# Reshaping a minibinder against a methyltransferase

The target was 5-methyltetrahydrofolate--homocysteine methyltransferase from Candidatus Hakubella thermalkaliphila, possibly just one domain of it, and the starting design was a 93-residue helical minibinder. Every structure and binding effect here was computed rather than measured, and could be mistaken.

Target: MSSTRQKEEYLEEIREACLKFNFFDAEDAVEKALGANVPSAQIRDCFTRIMSDACKKWETREYCLPHLYALTSINEAIHGLLEPPAEIKGKVIIATMGSMHYFGKQLVKCLLMNDGFELYDLGETVLPLMVIEKVKEVKPDIICLSALVAVCLPLQKEVEVLLEKEGLRDRVKLLVGGISTSQRWADEMKADSWAQDAVGAVREVNRLVKEMKRRKERWQS

Starting design: GSHKSKADQKREEQLNRQIAIELSEELQEVQDGFAKIDAAEAAVDDDDEEKLEELKRERKIWLDFHKKLLIRVRRPPFLKKLVKAVEEQLAAA

Predicted complex (target, then binder):
Amino acid sequence: MSSTRQKEEYLEEIREACLKFNFFDAEDAVEKALGANVPSAQIRDCFTRIMSDACKKWETREYCLPHLYALTSINEAIHGLLEPPAEIKGKVIIATMGSMHYFGKQLVKCLLMNDGFELYDLGETVLPLMVIEKVKEVKPDIICLSALVAVCLPLQKEVEVLLEKEGLRDRVKLLVGGISTSQRWADEMKADSWAQDAVGAVREVNRLVKEMKRRKERWQS
Amino acid sequence: GSHKSKADQKREEQLNRQIAIELSEELQEVQDGFAKIDAAEAAVDDDDEEKLEELKRERKIWLDFHKKLLIRVRRPPFLKKLVKAVEEQLAAA
């Protein structure tokens, strides 16, 4: 009797390790799945579902922030084990402006990584000049800025102002989000789009990248 | 320029106060989480090994979150001073 396992059995082992928040078991399960020729795309889809389910459990208060932190940490760690997609969808800078708020940004980061984007995470307590320096370094398609408190909103606008001053504004798309933001705020600060939640952010990033490709105006200078 | 305007200094102070508030709230959430786990351990049957192992896993999740929180707040020296002051305030309560 062969010890060969069905593809779904490998994916189920990954889900079980994540339900127990077991970092090493999750990494081991991913390595076993890869060794059995489970495609990296299916493993990414598995993690997208894991993260989506975790968001639902957070909304129902079954999970707290530590649980979501543990799962995003696992997702980030196993991402480095996976074969990259044949073609990346785009380059995205992501940052929480000014404050320590972590989870919303990490969730968007993981969902975008699983969806084939290349992420440049500036972390938290980010100031506008840090964003501009990173834009010059990596030449992203999209900049995603999170602000979860009103005092940090001006930092998002300052990024937009600095992009204009540096002649970079037309080369990138600017998405803003976070609980303190709104469509009205995004319009006032001249962002290209606004996202109400993490799923919305992924949808808007995908829409913006498609628009950039159709216009044939790319990061070329 | 090396000299900040008065408006820039006020914004920096406001941001630092916001960071301290957020750190205090997250540290309190960690303390509340441990208190809930301690209460659950005290209420569980001594021979319910499955529940005891579940609580052990839960405690590790919260310990890991606490450790990472402290690492995240080790940004610039002035933020370390502010974090230390908040931690002393929480310990005194």

The binder presented two helices to the target. On the first, R11, Q14, L15 and Q18 lay along the target's V149, V151 and L155, with R11 forming a salt bridge to its E158. Further along, I19, E22 and L23 met the target loop around M100. On the second helix, E58, I61, W62, F65 and K68 covered a patch formed by the target's F21 and C64 to Y69, while R72 reached its M100 and Y102.

Each mutant was compared with the working design, meaning the best sequence up to that point.

## 1. I61P+L69I

Mutant I61P+L69I had lower predicted affinity than the starting design and was dropped. The binder's I61 had rested against the target's F21, P66 and H67. Proline lost H67, as did the binder's E58, which had hydrogen-bonded to it. At binder position 69, leucine had only grazed the target's M100, and isoleucine made no lasting contact. Proline disrupts helices, making it the likelier culprit, though the mutations were not separated.

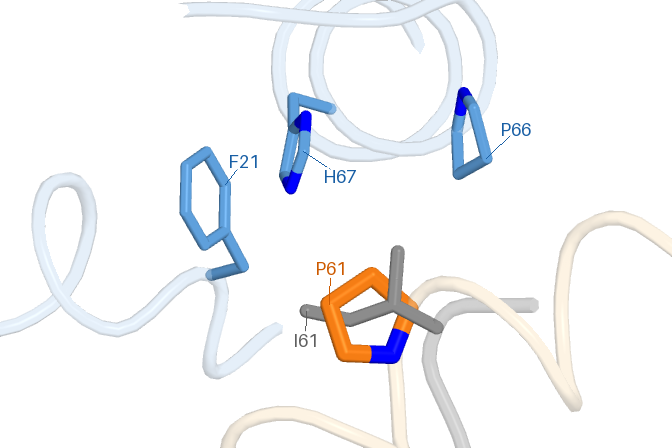
I61P beside the target's F21, P66 and H67, with the old side chain in gray, the new one in orange and target residues in blue. Here and below, any dashes link polar atoms that lie close in one sampled model; a bond that most other predictions lack is treated as absent in the text.

## 2. R75A

In the R75A mutant, the binder's modelled hold on the target was about unchanged. The arginine had only brushed the target's E124 and T125, so alanine probably had little to lose. The mutation was not kept.

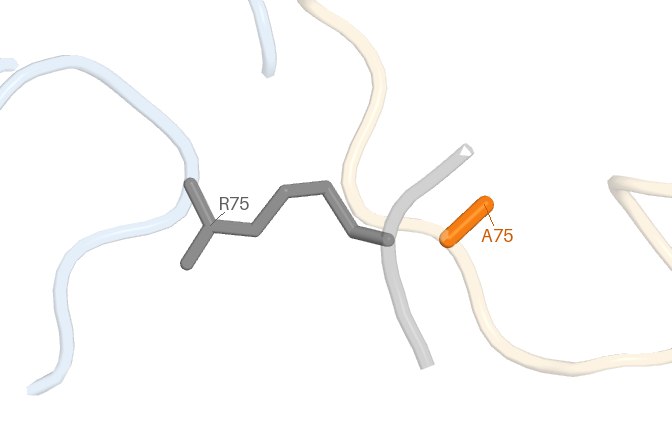
R75A, with the old binder laid onto the new pose and no target residue close enough to draw.

## 3. I61R

Making I61R sent predicted binding sharply down, and it was discarded. The mutant could not be placed on the target with confidence, so its contacts are unknown. Plausibly, a long, charged side chain was a poor fit where isoleucine had nestled against the target's F21, P66 and H67.

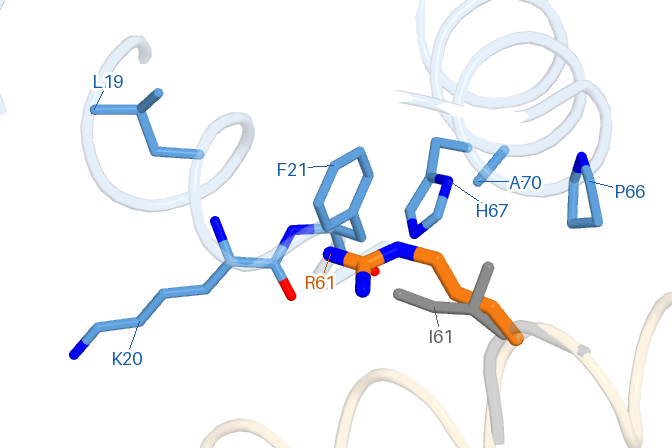
I61R laid onto the earlier design's pose, near the target's K20, F21, P66 and H67.

## 4. I61L

Mutant I61L had similar predicted affinity to the working design. Leucine kept the target's F21 and H67 but let go of P66. Alongside the proline and arginine results, this suggested that the site suits a nonpolar side chain compatible with a helix, with some latitude in shape. Isoleucine stayed.

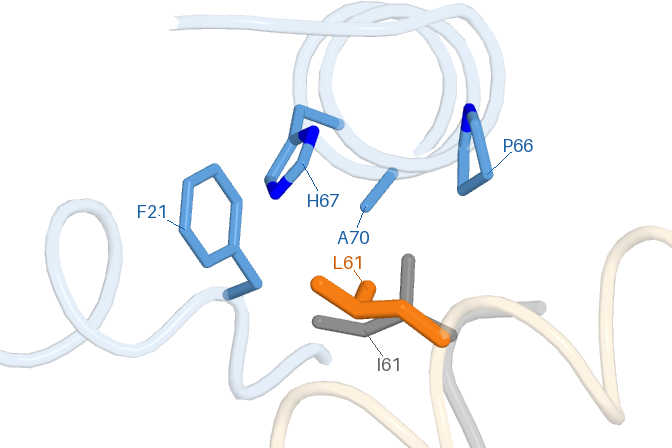
I61L among the target's F21, P66, H67 and A70.

## 5. K68F

With K68F, the binder's modelled grip was stronger, and this became the working design. Lysine had lain against the target's Y69, whereas phenylalanine reached both Y69 and Y102. A nonpolar side chain probably covers these tyrosine rings better than one with a charged tip. The binder's R72 also shifted its packing from the target's Y102 to M100 and gained a salt bridge to E124, which may have contributed.

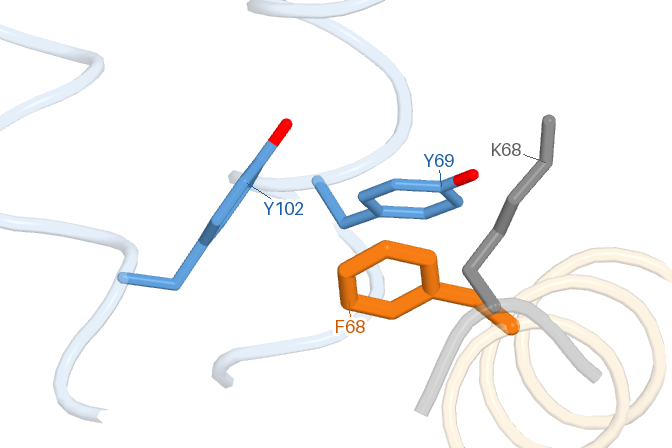
K68F next to the target's Y69 and Y102.

## 6. W62Y+P76F

Introducing W62Y+P76F raised predicted binding, and both mutations were carried forward. At binder position 62, tryptophan had touched the target's C64 and P66, while tyrosine touched P66 and H67. In the loop after the second helix, the binder's P76 had made no lasting contact, but phenylalanine settled onto the target's M100 and T125.

Elsewhere, the binder's E22 rearranged its hydrogen bonds along the target's S99 to H101, and its E29 gained one to the backbone of the target's L65. The added nonpolar packing at 76 is an appealing explanation, but neither mutation was tried alone.

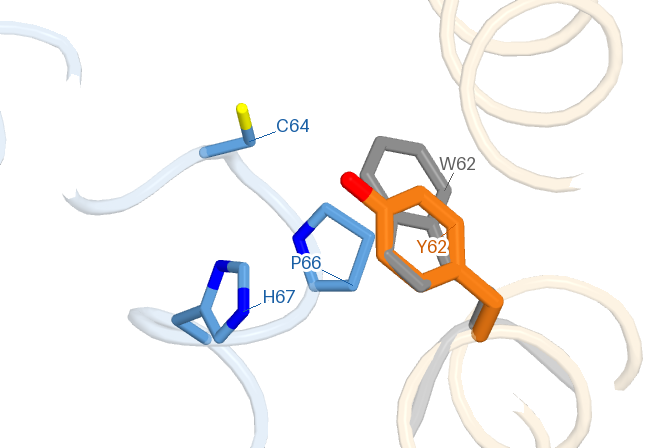
W62Y beside the target's C64, P66 and H67.

## 7. E22D

Mutant E22D matched the working design in predicted affinity and was not adopted. Glutamate had hydrogen-bonded to the target's S99 and to the backbone of M100 and H101. The shorter aspartate kept only the M100 bond and packed against that residue. The fuller network apparently added little, perhaps because water competes well for polar groups.

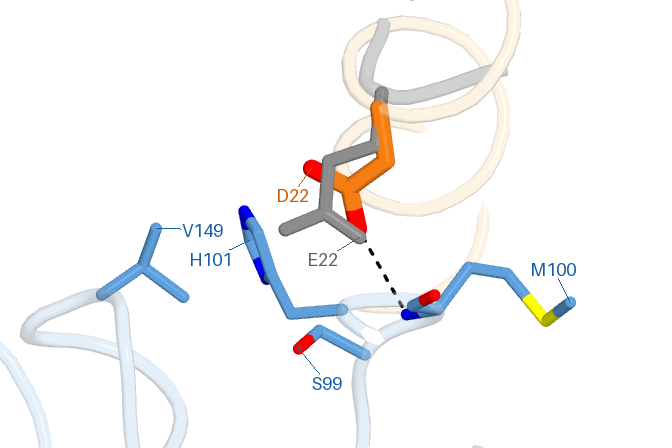
E22D near the target's S99, M100, H101 and V149.

## 8. I71A

In the I71A mutant, the computed hold on the target stayed much the same. Neither side chain engaged the target, which fits that result, although the binder's E22 lost its bond to the backbone of the target's H101. The working design kept isoleucine.

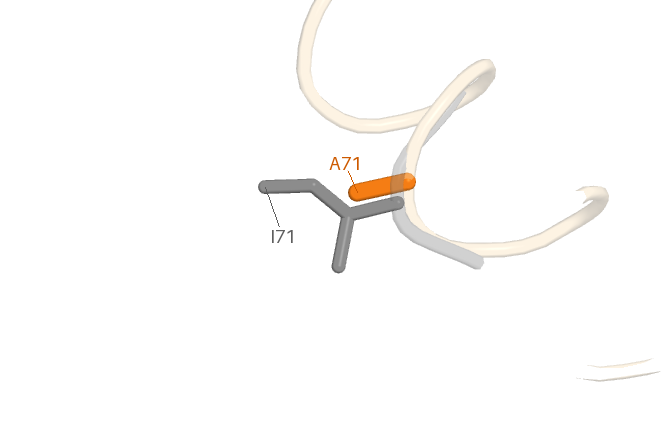
I71A, with no target residue near enough to show.

## 9. H66T

Making H66T pushed predicted binding up, and the mutation joined the working design. The contacts do not explain why. Neither histidine nor threonine at binder position 66 touched the target consistently, and the only change noted was the loss of the bond from the binder's E22 to the target's H101 backbone. An effect on the binder's own helix packing is possible, but speculative.

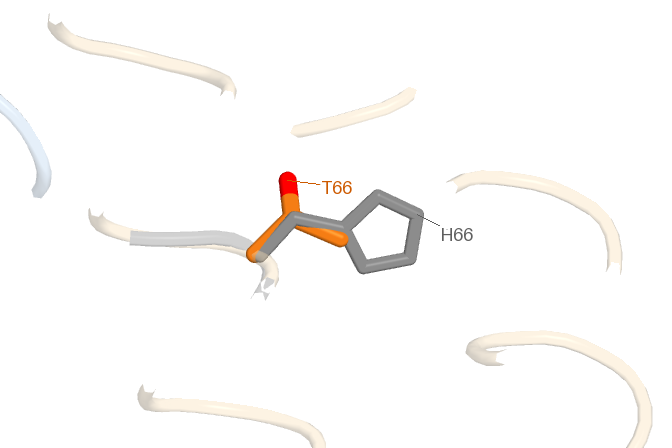
H66T, with no target residue within drawing range.

## 10. F65I

Mutant F65I had lower predicted affinity than the working design and was set aside. The binder's phenylalanine had spanned the target's L65, P66, Y69 and F103. Isoleucine was just as nonpolar but fell short of F103. Its neighbours shifted too: the binder's I61 came off the target's F21, and E58 lost its bond to the target's H67. A large ring seemed to be needed to fill this spot and seat the helix.

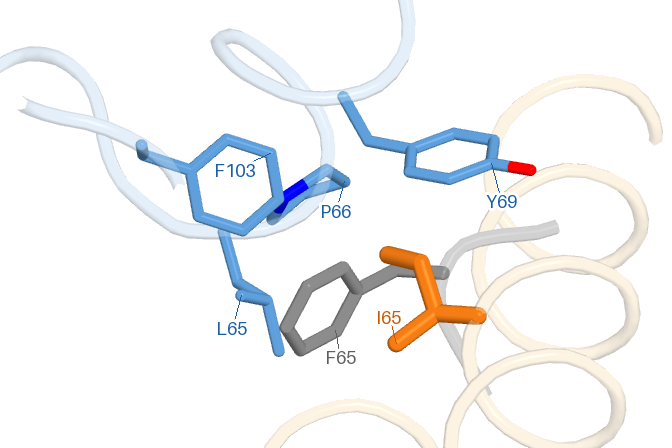
F65I among the target's L65, P66, Y69 and F103.

## 11. E26D+F68M

With E26D+F68M, the modelled grip was essentially unchanged, and neither mutation was kept. Shortening the binder's E26 left it barely reaching the target's L65. Methionine at 68 held the target's Y69 but lost Y102, which the binder's R72 picked up. This hinted that nonpolar bulk at 68 matters more than a ring as such, though the paired mutation blurs the comparison.

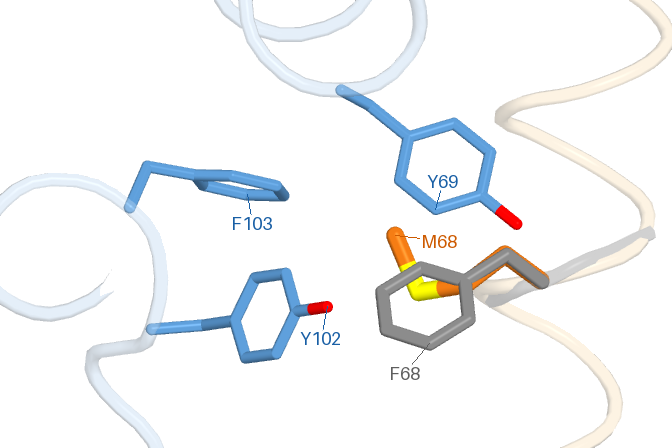
F68M near the target's Y69, Y102 and F103.

## 12. R57S+F65Y

Introducing R57S+F65Y left predicted binding about where it was, so the working design stood. Serine removed a close approach between like charges, the binder's R57 and the target's K20, but also gave up the packing between them. Tyrosine at 65 retained the target's L65, P66, Y69 and F103, consistent with that position favoring an aromatic ring.

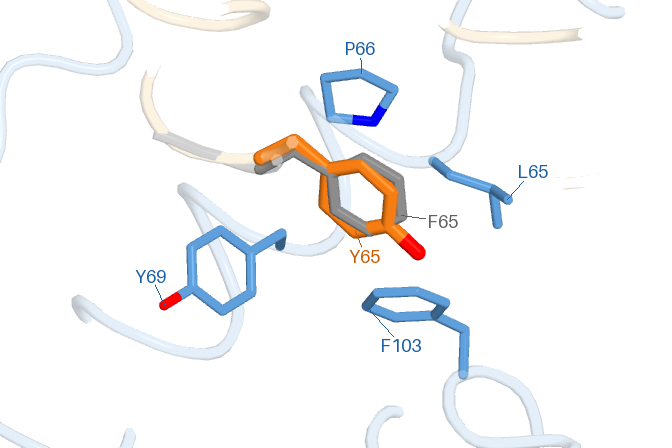
F65Y against the target's L65, P66, Y69 and F103.

## 13. R72K

Mutant R72K was similar to the working design in predicted affinity. Arginine had both leaned on the target's M100 and hydrogen-bonded to its backbone, and lysine kept only the packing. The long carbon chain they share may have mattered more than that bond. Arginine was retained.

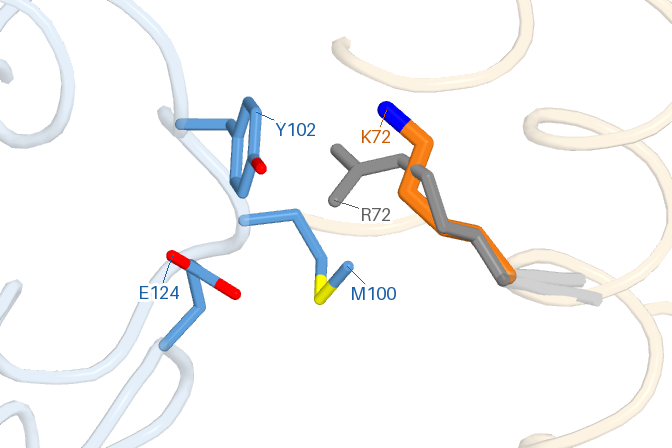
R72K beside the target's M100, Y102 and E124.

## 14. E29L

In the E29L mutant, the computed hold was no different to speak of, and glutamate stayed. Leucine gave up the hydrogen bond to the target's L65 backbone and extended its packing from L65 to P66. Meanwhile, the binder's F65 slipped off the target's F103, and R72 lost its bond to the target's M100. Gains and losses may have cancelled, and evidently losing F103 did not always carry a penalty.

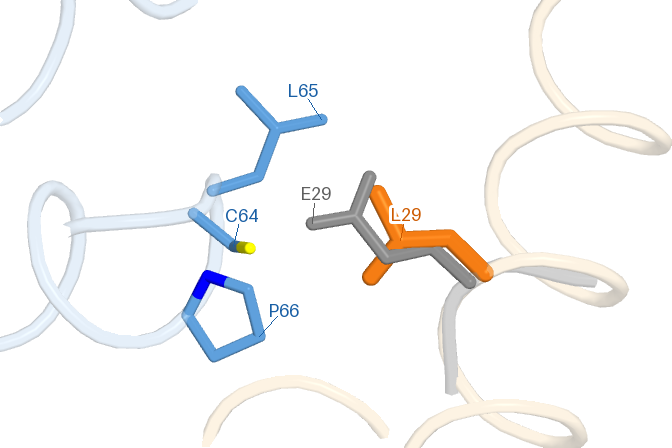
E29L near the target's C64, L65 and P66.

## 15. E58D

Making E58D left predicted binding roughly level, and it was not taken forward. Glutamate had hydrogen-bonded to the target's H67, which the shorter aspartate no longer reached. That bond therefore seemed dispensable, and its loss was unlikely to explain the declines in mutants 1 and 10 on its own.

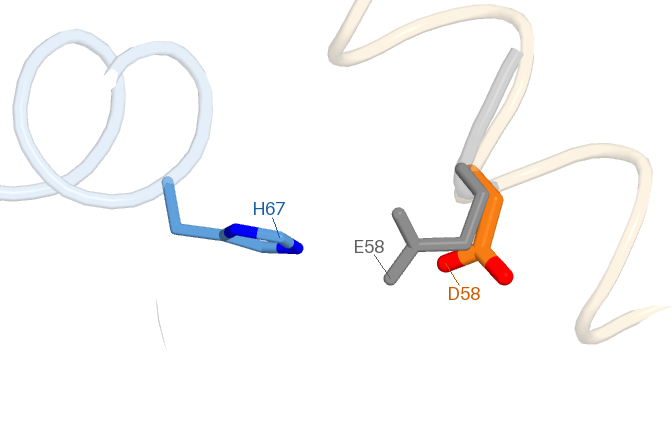
E58D next to the target's H67.

## 16. E22A+Y62F

Mutant E22A+Y62F had much the same predicted affinity as the working design and did not replace it. Alanine at 22 still touched the target's H101 but gave up the hydrogen bonds to S99, M100 and H101. Phenylalanine at 62 covered the target's P66 and H67 just as tyrosine had. The binder's R72 and R75 also lost hydrogen bonds, while its Q18 gained packing on the target's V151. As with E22D, these polar links appeared to count for little.

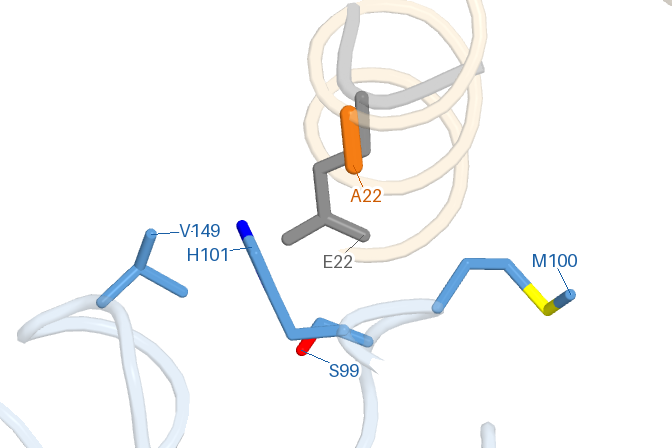
E22A by the target's S99, M100, H101 and V149.

## The final design

The best design was mutant 9, which carried W62Y+H66T+K68F+P76F. Its predicted binding was far better than that of the starting design, and its interface was modelled with confidence.

Final design: GSHKSKADQKREEQLNRQIAIELSEELQEVQDGFAKIDAAEAAVDDDDEEKLEELKRERKIYLDFTKFLLIRVRRFPFLKKLVKAVEEQLAAA

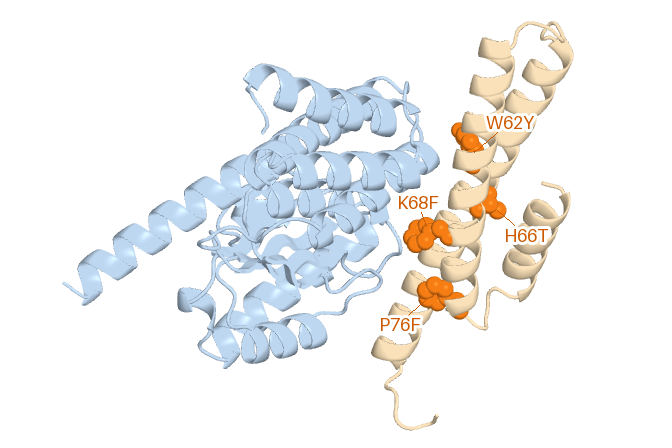
The final complex, with the target in pale blue, the binder in pale orange and the side chains that differ from the start as orange spheres.

## What this target wants

The predictions favored nonpolar coverage from the binder's second helix. Position 61 suited isoleucine or leucine against the target's F21 and H67. Position 65 suited phenylalanine or tyrosine across the target's L65, P66, Y69 and F103. At 68, beside the target's Y69 and Y102, phenylalanine outdid lysine, and methionine looked workable. Tyrosine at 62, on the target's P66 and H67, and phenylalanine at 76, on its M100 and T125, were favored as a pair. Threonine at 66 also helped, for no visible reason.

On the binder's first helix, R11 stayed paired with the target's E158, and I19 and L23 sat on its M100, but these positions were never varied. The hydrogen bonds from binder positions 22, 29, 58 and 72 could each be given up with little predicted cost.

The things to avoid, according to the predictions, were arginine at 61, probably proline there too, and a smaller branched side chain such as isoleucine in place of the ring at 65.